User: Which surface of the target, a Pseudomonas invasin domain 3-containing protein, does this minibinder cover?

Target: FKGSALGTLKGTVTLTAGPIAAARSTLTAAPNKIIAGGGAISVLTLTAKDAEDNPISDIASKLSFSVKNDSGADAGSDITVTALTESAPGVYKANLSGTKADTWTVTPLFESAALDLEEKVIVEPGAV

Starting binder: SEIEGEVVFPDGARLPITISADDYEYEAGETYTYQTKYGDVTVTIDENGNITANAPNIPKGDKERRELLKYIAALIRRLLRRRSQ

Computed backbone of the complex, before any changes:
Amino acid sequence: FKGSALGTLKGTVTLTAGPIAAARSTLTAAPNKIIAGGGAISVLTLTAKDAEDNPISDIASKLSFSVKNDSGADAGSDITVTALTESAPGVYKANLSGTKADTWTVTPLFESAALDLEEKVIVEPGAV
Amino acid sequence: SEIEGEVVFPDGARLPITISADDYEYEAGETYTYQTKYGDVTVTIDENGNITANAPNIPKGDKERRELLKYIAALIRRLLRRRSQ
Repeated sequence: FKGSALGTLKGTVTLTAGPIAAARSTLTAAPNKIIAGGGAISVLTLTAKDAEDNPISDIASKLSFSVKNDSGADAGSDITVTALTESAPGVYKANLSGTKADTWTVTPLFESAALDLEEKVIVEPGAV
Repeated sequence: SEIEGEVVFPDGARLPITISADDYEYEAGETYTYQTKYGDVTVTIDENGNITANAPNIPKGDKERRELLKYIAALIRRLLRRRSQ
């Protein structure tokens, strides 16, 4: 390829963070108890940091969650987690809701690999 | 003569950077790497002139940040070729 970019250099150099480090990252759920059905949600907040505590931006599309109960069963359609949005550099939020009462463990995945982090969300029975 | 700009760190800090260049061109997507105490520092320039740098161990201290900027500036100079003629 002989072509070159002939455009003007931008005045800004963006320095990107290193690889995500689970030991420096956090996951929280608020509230950590919700009623099954009825539109109740728990907001999941993942703070992604590298080994030097630098926030890692622009990785929402590489993040997802595994949701399993204490028996190790996948939640499947019993738990819904919305797509992650980056609310601030390195801070990612998603809404969790559920239709099956259980204690659910939420584990973040980076490029489908589990990070050594988790948070529990208790889904309680709704009124009949 | 002098290209003046900023390096934007992941925490939002902005530090000035200056690169000597006259009559330059570059190949978009070309990458150079220096092995440093901060890990392998890499720089690339895209087709729109956006400059991206990466280092596995980005320091927090001011002295160390300025040292990292010297590597970034050197890598940018490697990417900028003097226009023939």

Model: It covers the target strand from Thr12 to Thr16 and nearby loops. Binder strands pair with both edges, while side chains cover target Leu9, Val13 and Leu15. All structures and outcomes here are computed, not measured.

User: The best design so far is our reference. Binder Glu27 grazes target Phe1 and Gly3. How does the swap E27Q compare?

Model: It is predicted to bind comparably, so the reference stays. Gln27 makes no lasting contact, suggesting this position contributes little.

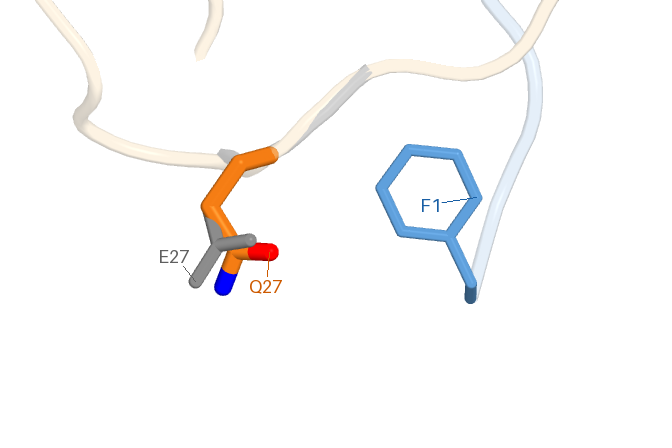
E27Q near target Phe1, with the old side chain gray, the new orange and the target blue. Only one of the repeated predictions is pictured each time, with dashes for its possible hydrogen bonds; a bond that most other predictions lack is treated as absent in the text.

User: Binder Glu6 pairs backbones with target Gly11 and Val13. Binder Tyr24 and Ile45 touch target Leu9, and Asn50 touches target Lys10. Is E6W+Y24M+I45F+N50M tighter, looser or the same?

Model: Looser, by prediction, with no reliable placement. Disturbed packing around target Leu9 may contribute, but no swap is isolated.

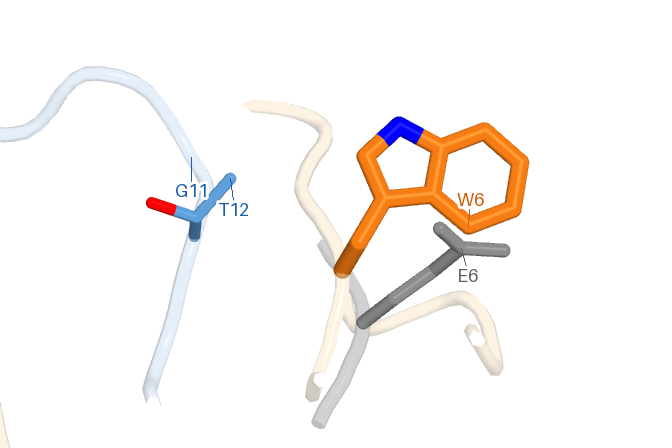
E6W beside target Gly11 and Thr12.

User: Binder Tyr26 rests against target Ala5 and Leu9, also bonding to Ala5's backbone. True or false: Y26K would outperform the reference.

Model: False, it is expected to underperform, and its pose is uncertain. Lysine probably cannot replace the ring's broad nonpolar surface.

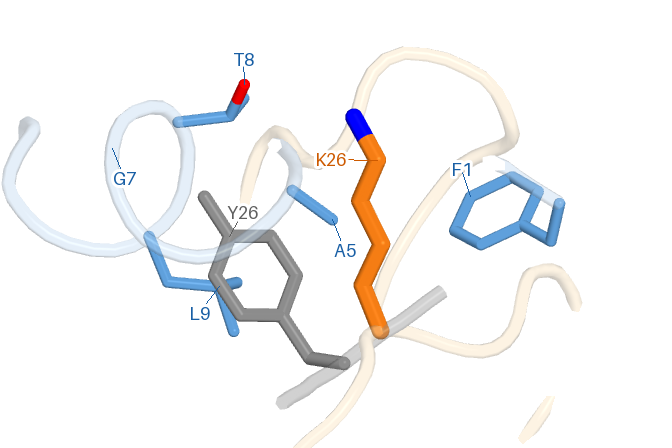
Y26K with target Ala5 and Leu9.

User: Binder Val8 pairs with target Val13 and Leu15, Arg14 and Thr52 skim that strand, and Leu80 meets target Leu9. Does binding drop with V8E+R14Q+T52S+L80M?

Model: Yes, predicted binding drops, and no dependable pose emerges. Losing strand-favoring valine and threonine may weaken the pairing.

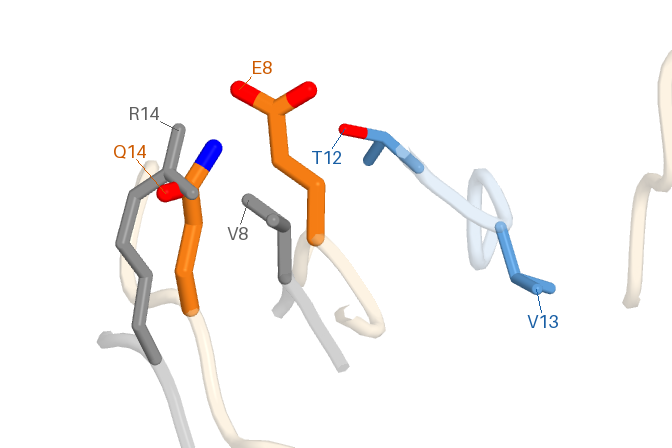
V8E+R14Q near target Thr12 and Val13.

User: Binder Ile58 lies against target Leu15 and Asn54. How does I58V compare?

Model: It is predicted to bind far better and becomes the reference. Val58 keeps both contacts and adds a hydrogen bond from its backbone to target Asn54. The shorter side chain may let the loop settle closer.

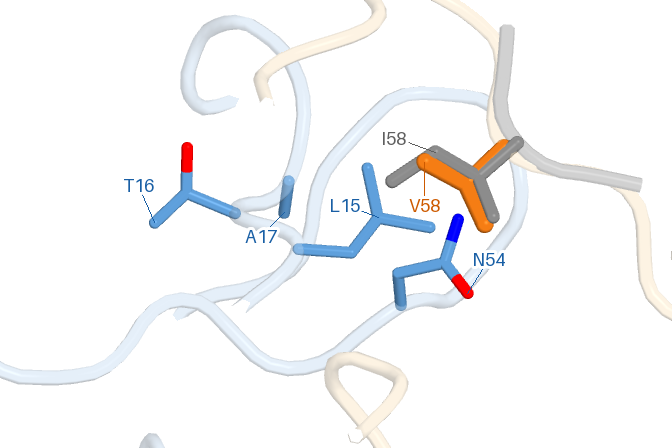
I58V with target Leu15 and Asn54.

User: Binder Gly5 grazes target Gly11, beside the paired Glu6. Binder Asn54 bonds to target Thr16 and Ala17, and Lys60 to target Asp53 and Asn54. Your verdict on G5L+E6D+N54S+K60H?

Model: Tighter in the prediction, so all four carry forward. Leu5 covers target Gly11 and Val13, Asp6 keeps the pairing, Ser54 hardly touches, and His60 bonds to target Glu52's backbone. Added nonpolar packing may outweigh the lost bonds, though credit cannot be assigned.

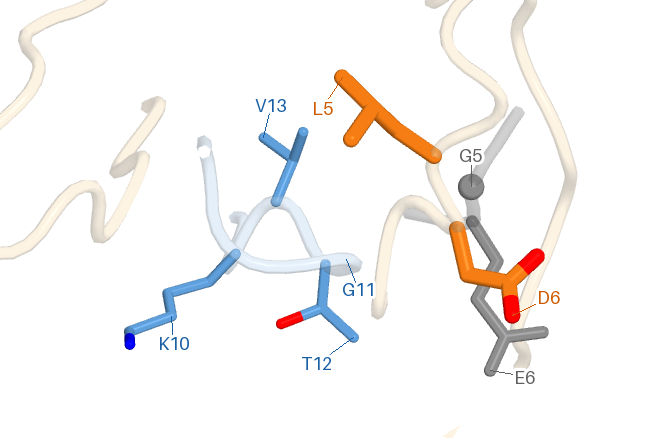
G5L+E6D along target Lys10 to Val13.

User: Binder Ala28 and Ala55 brush the target, Val58 holds target Leu15 and Asn54, and His60 bonds to target Glu52. True or false: A28G+A55S+V58P+H60K would outperform the reference.

Model: False, it is predicted to fall far short. Gly28 bonds to target Gly3 and Lys60 to target Asp53, but backbone pairing with target Thr14 disappears. The altered loop may pull the binder strand out of line.

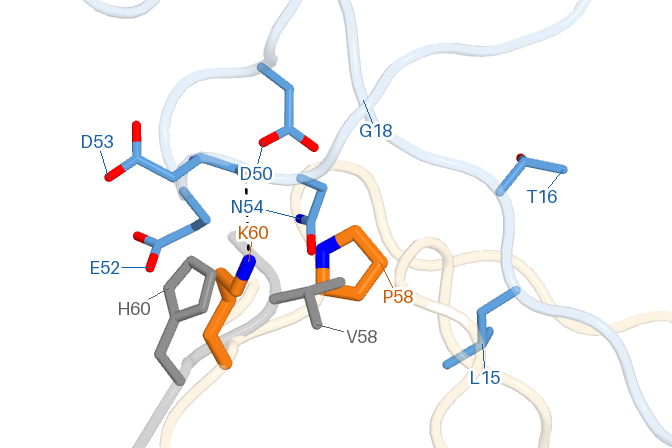
V58P+H60K with target Leu15, Glu52, Asp53 and Asn54.

User: Binder Asp6 and Ala53 pair with the target strand, Ser54 skims it, and Phe9 covers target Leu15. Does binding drop with D6H+F9I+A53L+S54M?

Model: Yes, sharply, in the prediction. Both pairing strands change, but without a trustworthy pose the cause is unclear.

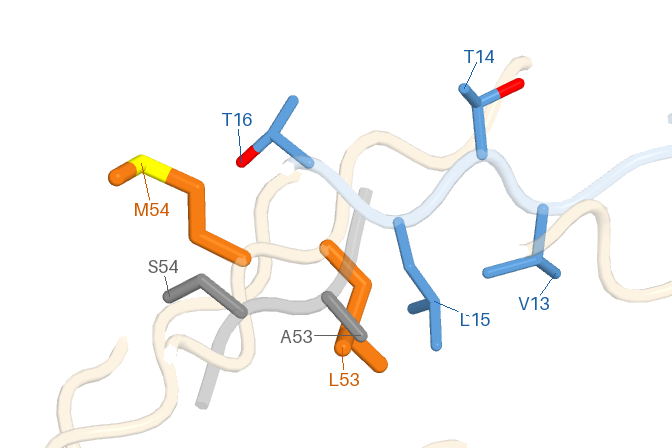
A53L+S54M along target Val13 to Thr16.

User: Binder Pro56 only brushes target Gly18, Pro19 and Asp50. How does P56N compare?

Model: Modelled binding is far worse. Asn56 finds no stable partner, and binder Ala53 loses a hydrogen bond to target Thr16. Proline's rigidity may position the neighboring strand.

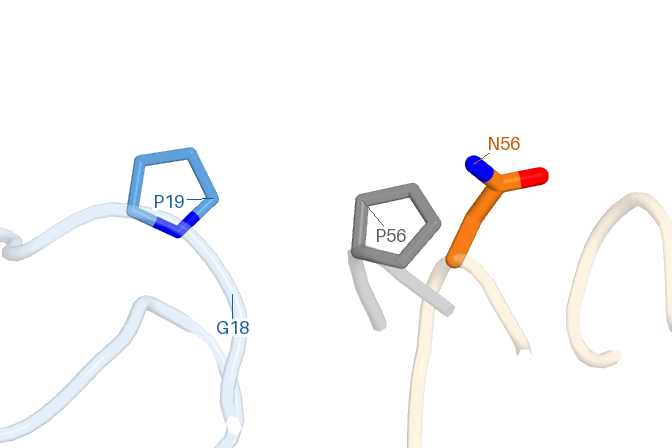
P56N near target Gly18 and Pro19.

User: Binder Tyr26, Ile45 and Ile51 surround target Leu9, while Ala55 skims target Leu15 to Gly18. Your verdict on Y26D+I45M+I51D+A55T?

Model: Far looser, as computed. The binder shifts, and Asp26, Met45 and Asp51 all leave target Leu9. Charged aspartates probably make poor surroundings for leucine.

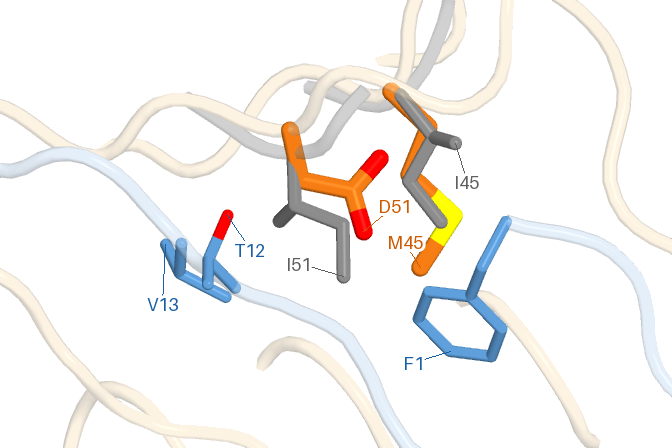
I45M+I51D with target Phe1, Thr12 and Val13, the old binder overlaid on the new pose.

User: Binder Leu5 and Ile51 touch target Val13, Ile51 also reaches target Leu9, and Arg14 and Ala55 make glancing contacts. True or false: L5E+R14E+I51T+A55S would outperform the reference.

Model: False, it is expected to underperform badly. In a shifted pose, Glu5 and Ser55 add hydrogen bonds, but Thr51 misses target Leu9. Polar bonds apparently cannot replace the nonpolar cover.

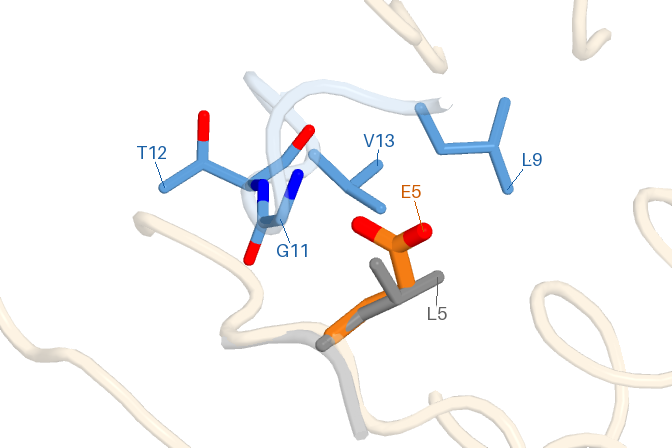
L5E with target Leu9 and Gly11 to Val13, the old binder overlaid on the new pose.

User: Back to binder Pro56 and its light touch on target Gly18 and Pro19: does binding drop with P56A?

Model: Yes, predicted binding drops steeply. Ala56 holds no contact, and the same bond to target Thr16 goes. Two different replacements failing alike suggests the ring shapes this loop.

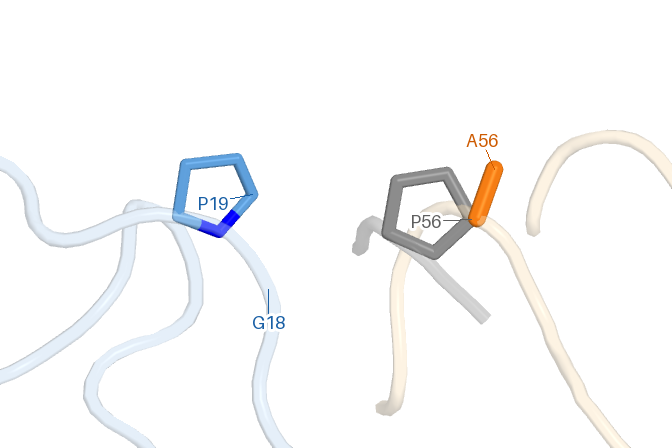
P56A near target Gly18 and Pro19.

User: Binder Val8, Ile51 and Ala53 pair with the target strand, and Gly49 with target Lys10. How does V8F+G49F+I51M+A53L compare?

Model: It is predicted to bind far worse. Strand pairing persists and Phe49 reaches target Leu9, but binder Tyr26, Ile45 and Met51 lose that leucine. The extra bulk may crowd its pocket.

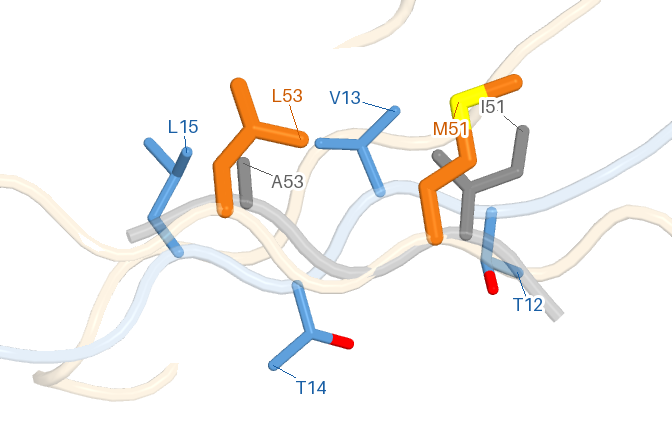
I51M+A53L along target Thr12 to Leu15, the old binder overlaid on the new pose.

User: Binder Ile3 scarcely reaches target Leu9. Is I3V tighter, looser or the same?

Model: Far looser, by prediction. Val3 now meets target Leu9, but binder Tyr24 loses its packing there, and binder Leu5 and Val7 leave target Val13. Isoleucine may brace the surrounding side chains.

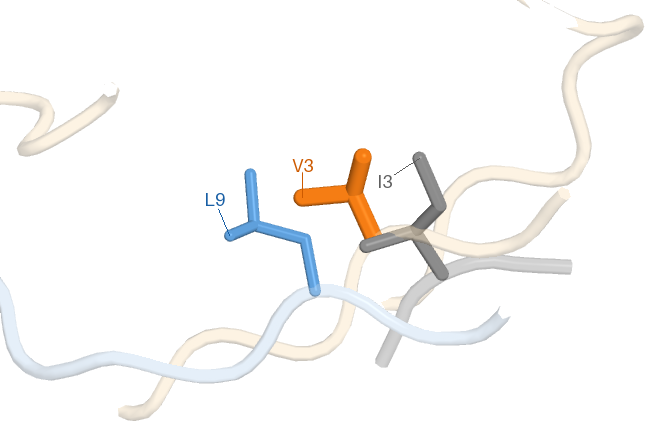
I3V beside target Leu9, the old binder overlaid on the new pose.

User: Binder Asp6 pairs with the target strand, Tyr24 holds target Leu9, and Ala28 and Asn48 graze the target's opening loop. True or false: D6Q+Y24R+A28D+N48K would outperform the reference.

Model: False, a tie is predicted, and the reference stays. Gln6 keeps the pairing, which uses only backbone atoms. Arg24 bonds to target Ala5 and Asp28 to target Phe1, perhaps offsetting the lost tyrosine.

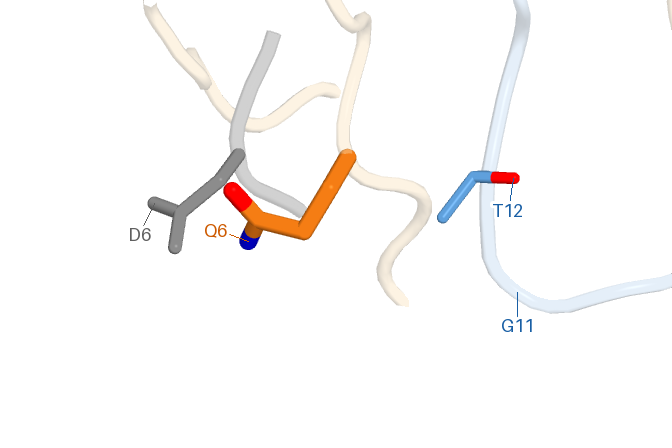
D6Q beside target Gly11 and Thr12.

User: Binder Asp6 and Ala53 pair with the target strand, which binder Ile17 and Thr52 only brush. Does binding drop with D6L+I17L+T52V+A53V?

Model: Yes, modelled binding drops greatly. The pose moves, and Val53 touches target Val13 and Leu15 but loses the bonds to target Thr14 and Thr16. Added bulk may pry the strands apart, though no single swap can be blamed.

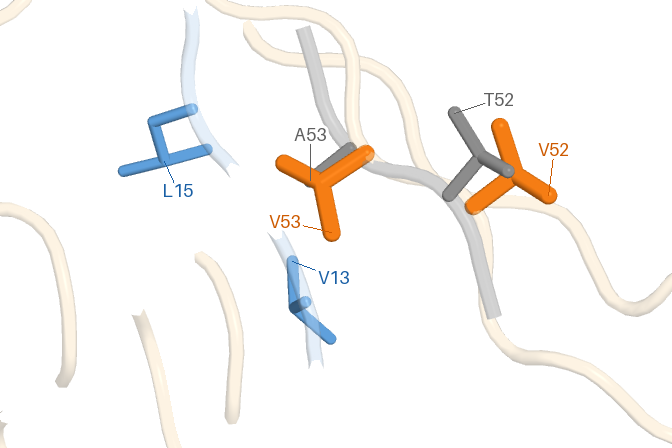
T52V+A53V with target Val13 and Leu15, the old binder overlaid on the new pose.

User: Binder Asn48 skims target Thr8 and Lys10. How does N48Q compare?

Model: Predicted binding is comparable, leaving the reference unchanged. Gln48 still grazes target Lys10, so either amide seems to suit this peripheral loop.

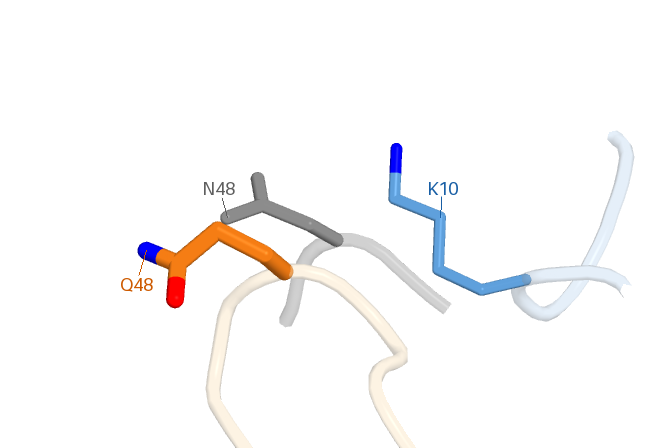
N48Q near target Lys10.

User: Binder Leu5, Val7 and Val8 line target Gly11 to Leu15, while Ser54 brushes target Leu15 and Thr16. Your verdict on L5I+V7M+V8I+S54T?

Model: Much looser, as modelled. Met7 and Ile8 keep their contacts, but Ile5 hardly reaches, and binder Ile51 and Ala53 lose their backbone pairing. Reshaping one side may unseat the other.

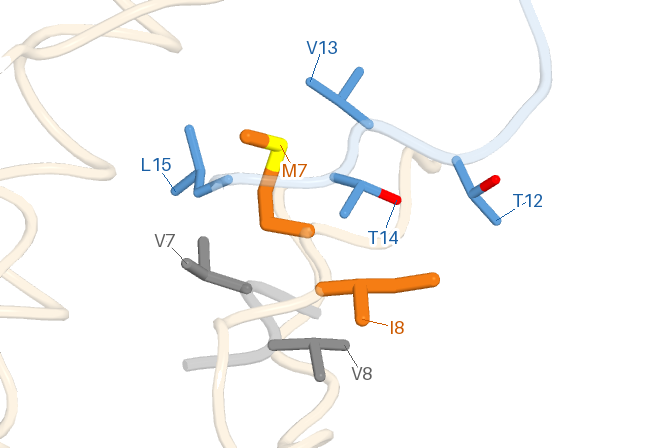
V7M+V8I along target Thr12 to Leu15.

User: Binder Asp6 and Ile51 pair with the target strand, Ala55 skims it, and His60 bonds to target Glu52. True or false: D6S+I51L+A55N+H60A would outperform the reference.

Model: False, it is predicted to do far worse. Ser6 and Leu51 preserve their contacts, but Ala60 loses the bond and binder Val7 leaves target Leu15. These modest changes do not fully explain the drop.

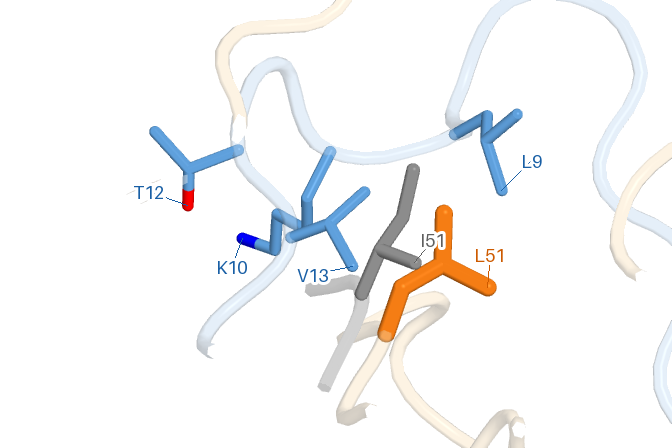
I51L with target Leu9 and Val13.

User: Which design is best overall?

Model: The one carrying G5L+E6D+N54S+I58V+K60H, predicted to bind far better than the start, with a confidently modelled interface.

Its sequence: SEIELDVVFPDGARLPITISADDYEYEAGETYTYQTKYGDVTVTIDENGNITASAPNVPHGDKERRELLKYIAALIRRLLRRRSQ

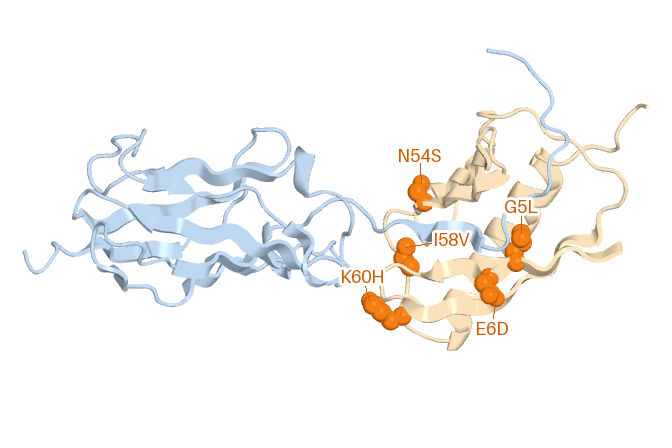
The final complex, target pale blue and binder pale orange, with side chains changed from the start as orange spheres.

User: What does this target want from a binder?

Model: The predictions favor backbone pairing on both edges of the target strand, through binder positions 6 and 8 on one side and 51 and 53 on the other. Position 6 accepts several polar side chains.

They also favor closely fitted nonpolar cover: binder Leu5, Val7 and Ile51 on target Val13; binder Val7, Phe9, Pro10 and Val58 on target Leu15; and binder Tyr26, Ile45, Ile51 and Leu80 around target Leu9. Single swaps support compact Val58, aromatic Tyr26, rigid Pro56 and Ile3 in the binder, although the last two hardly touch the target. Binder positions 27 and 48 tolerate glutamine.

Combined swaps argue, less directly, against charge in the nonpolar patches and extra bulk at binder Gly49 and Ala53. New contacts seldom make up for disturbed strand pairing or packing in these predictions.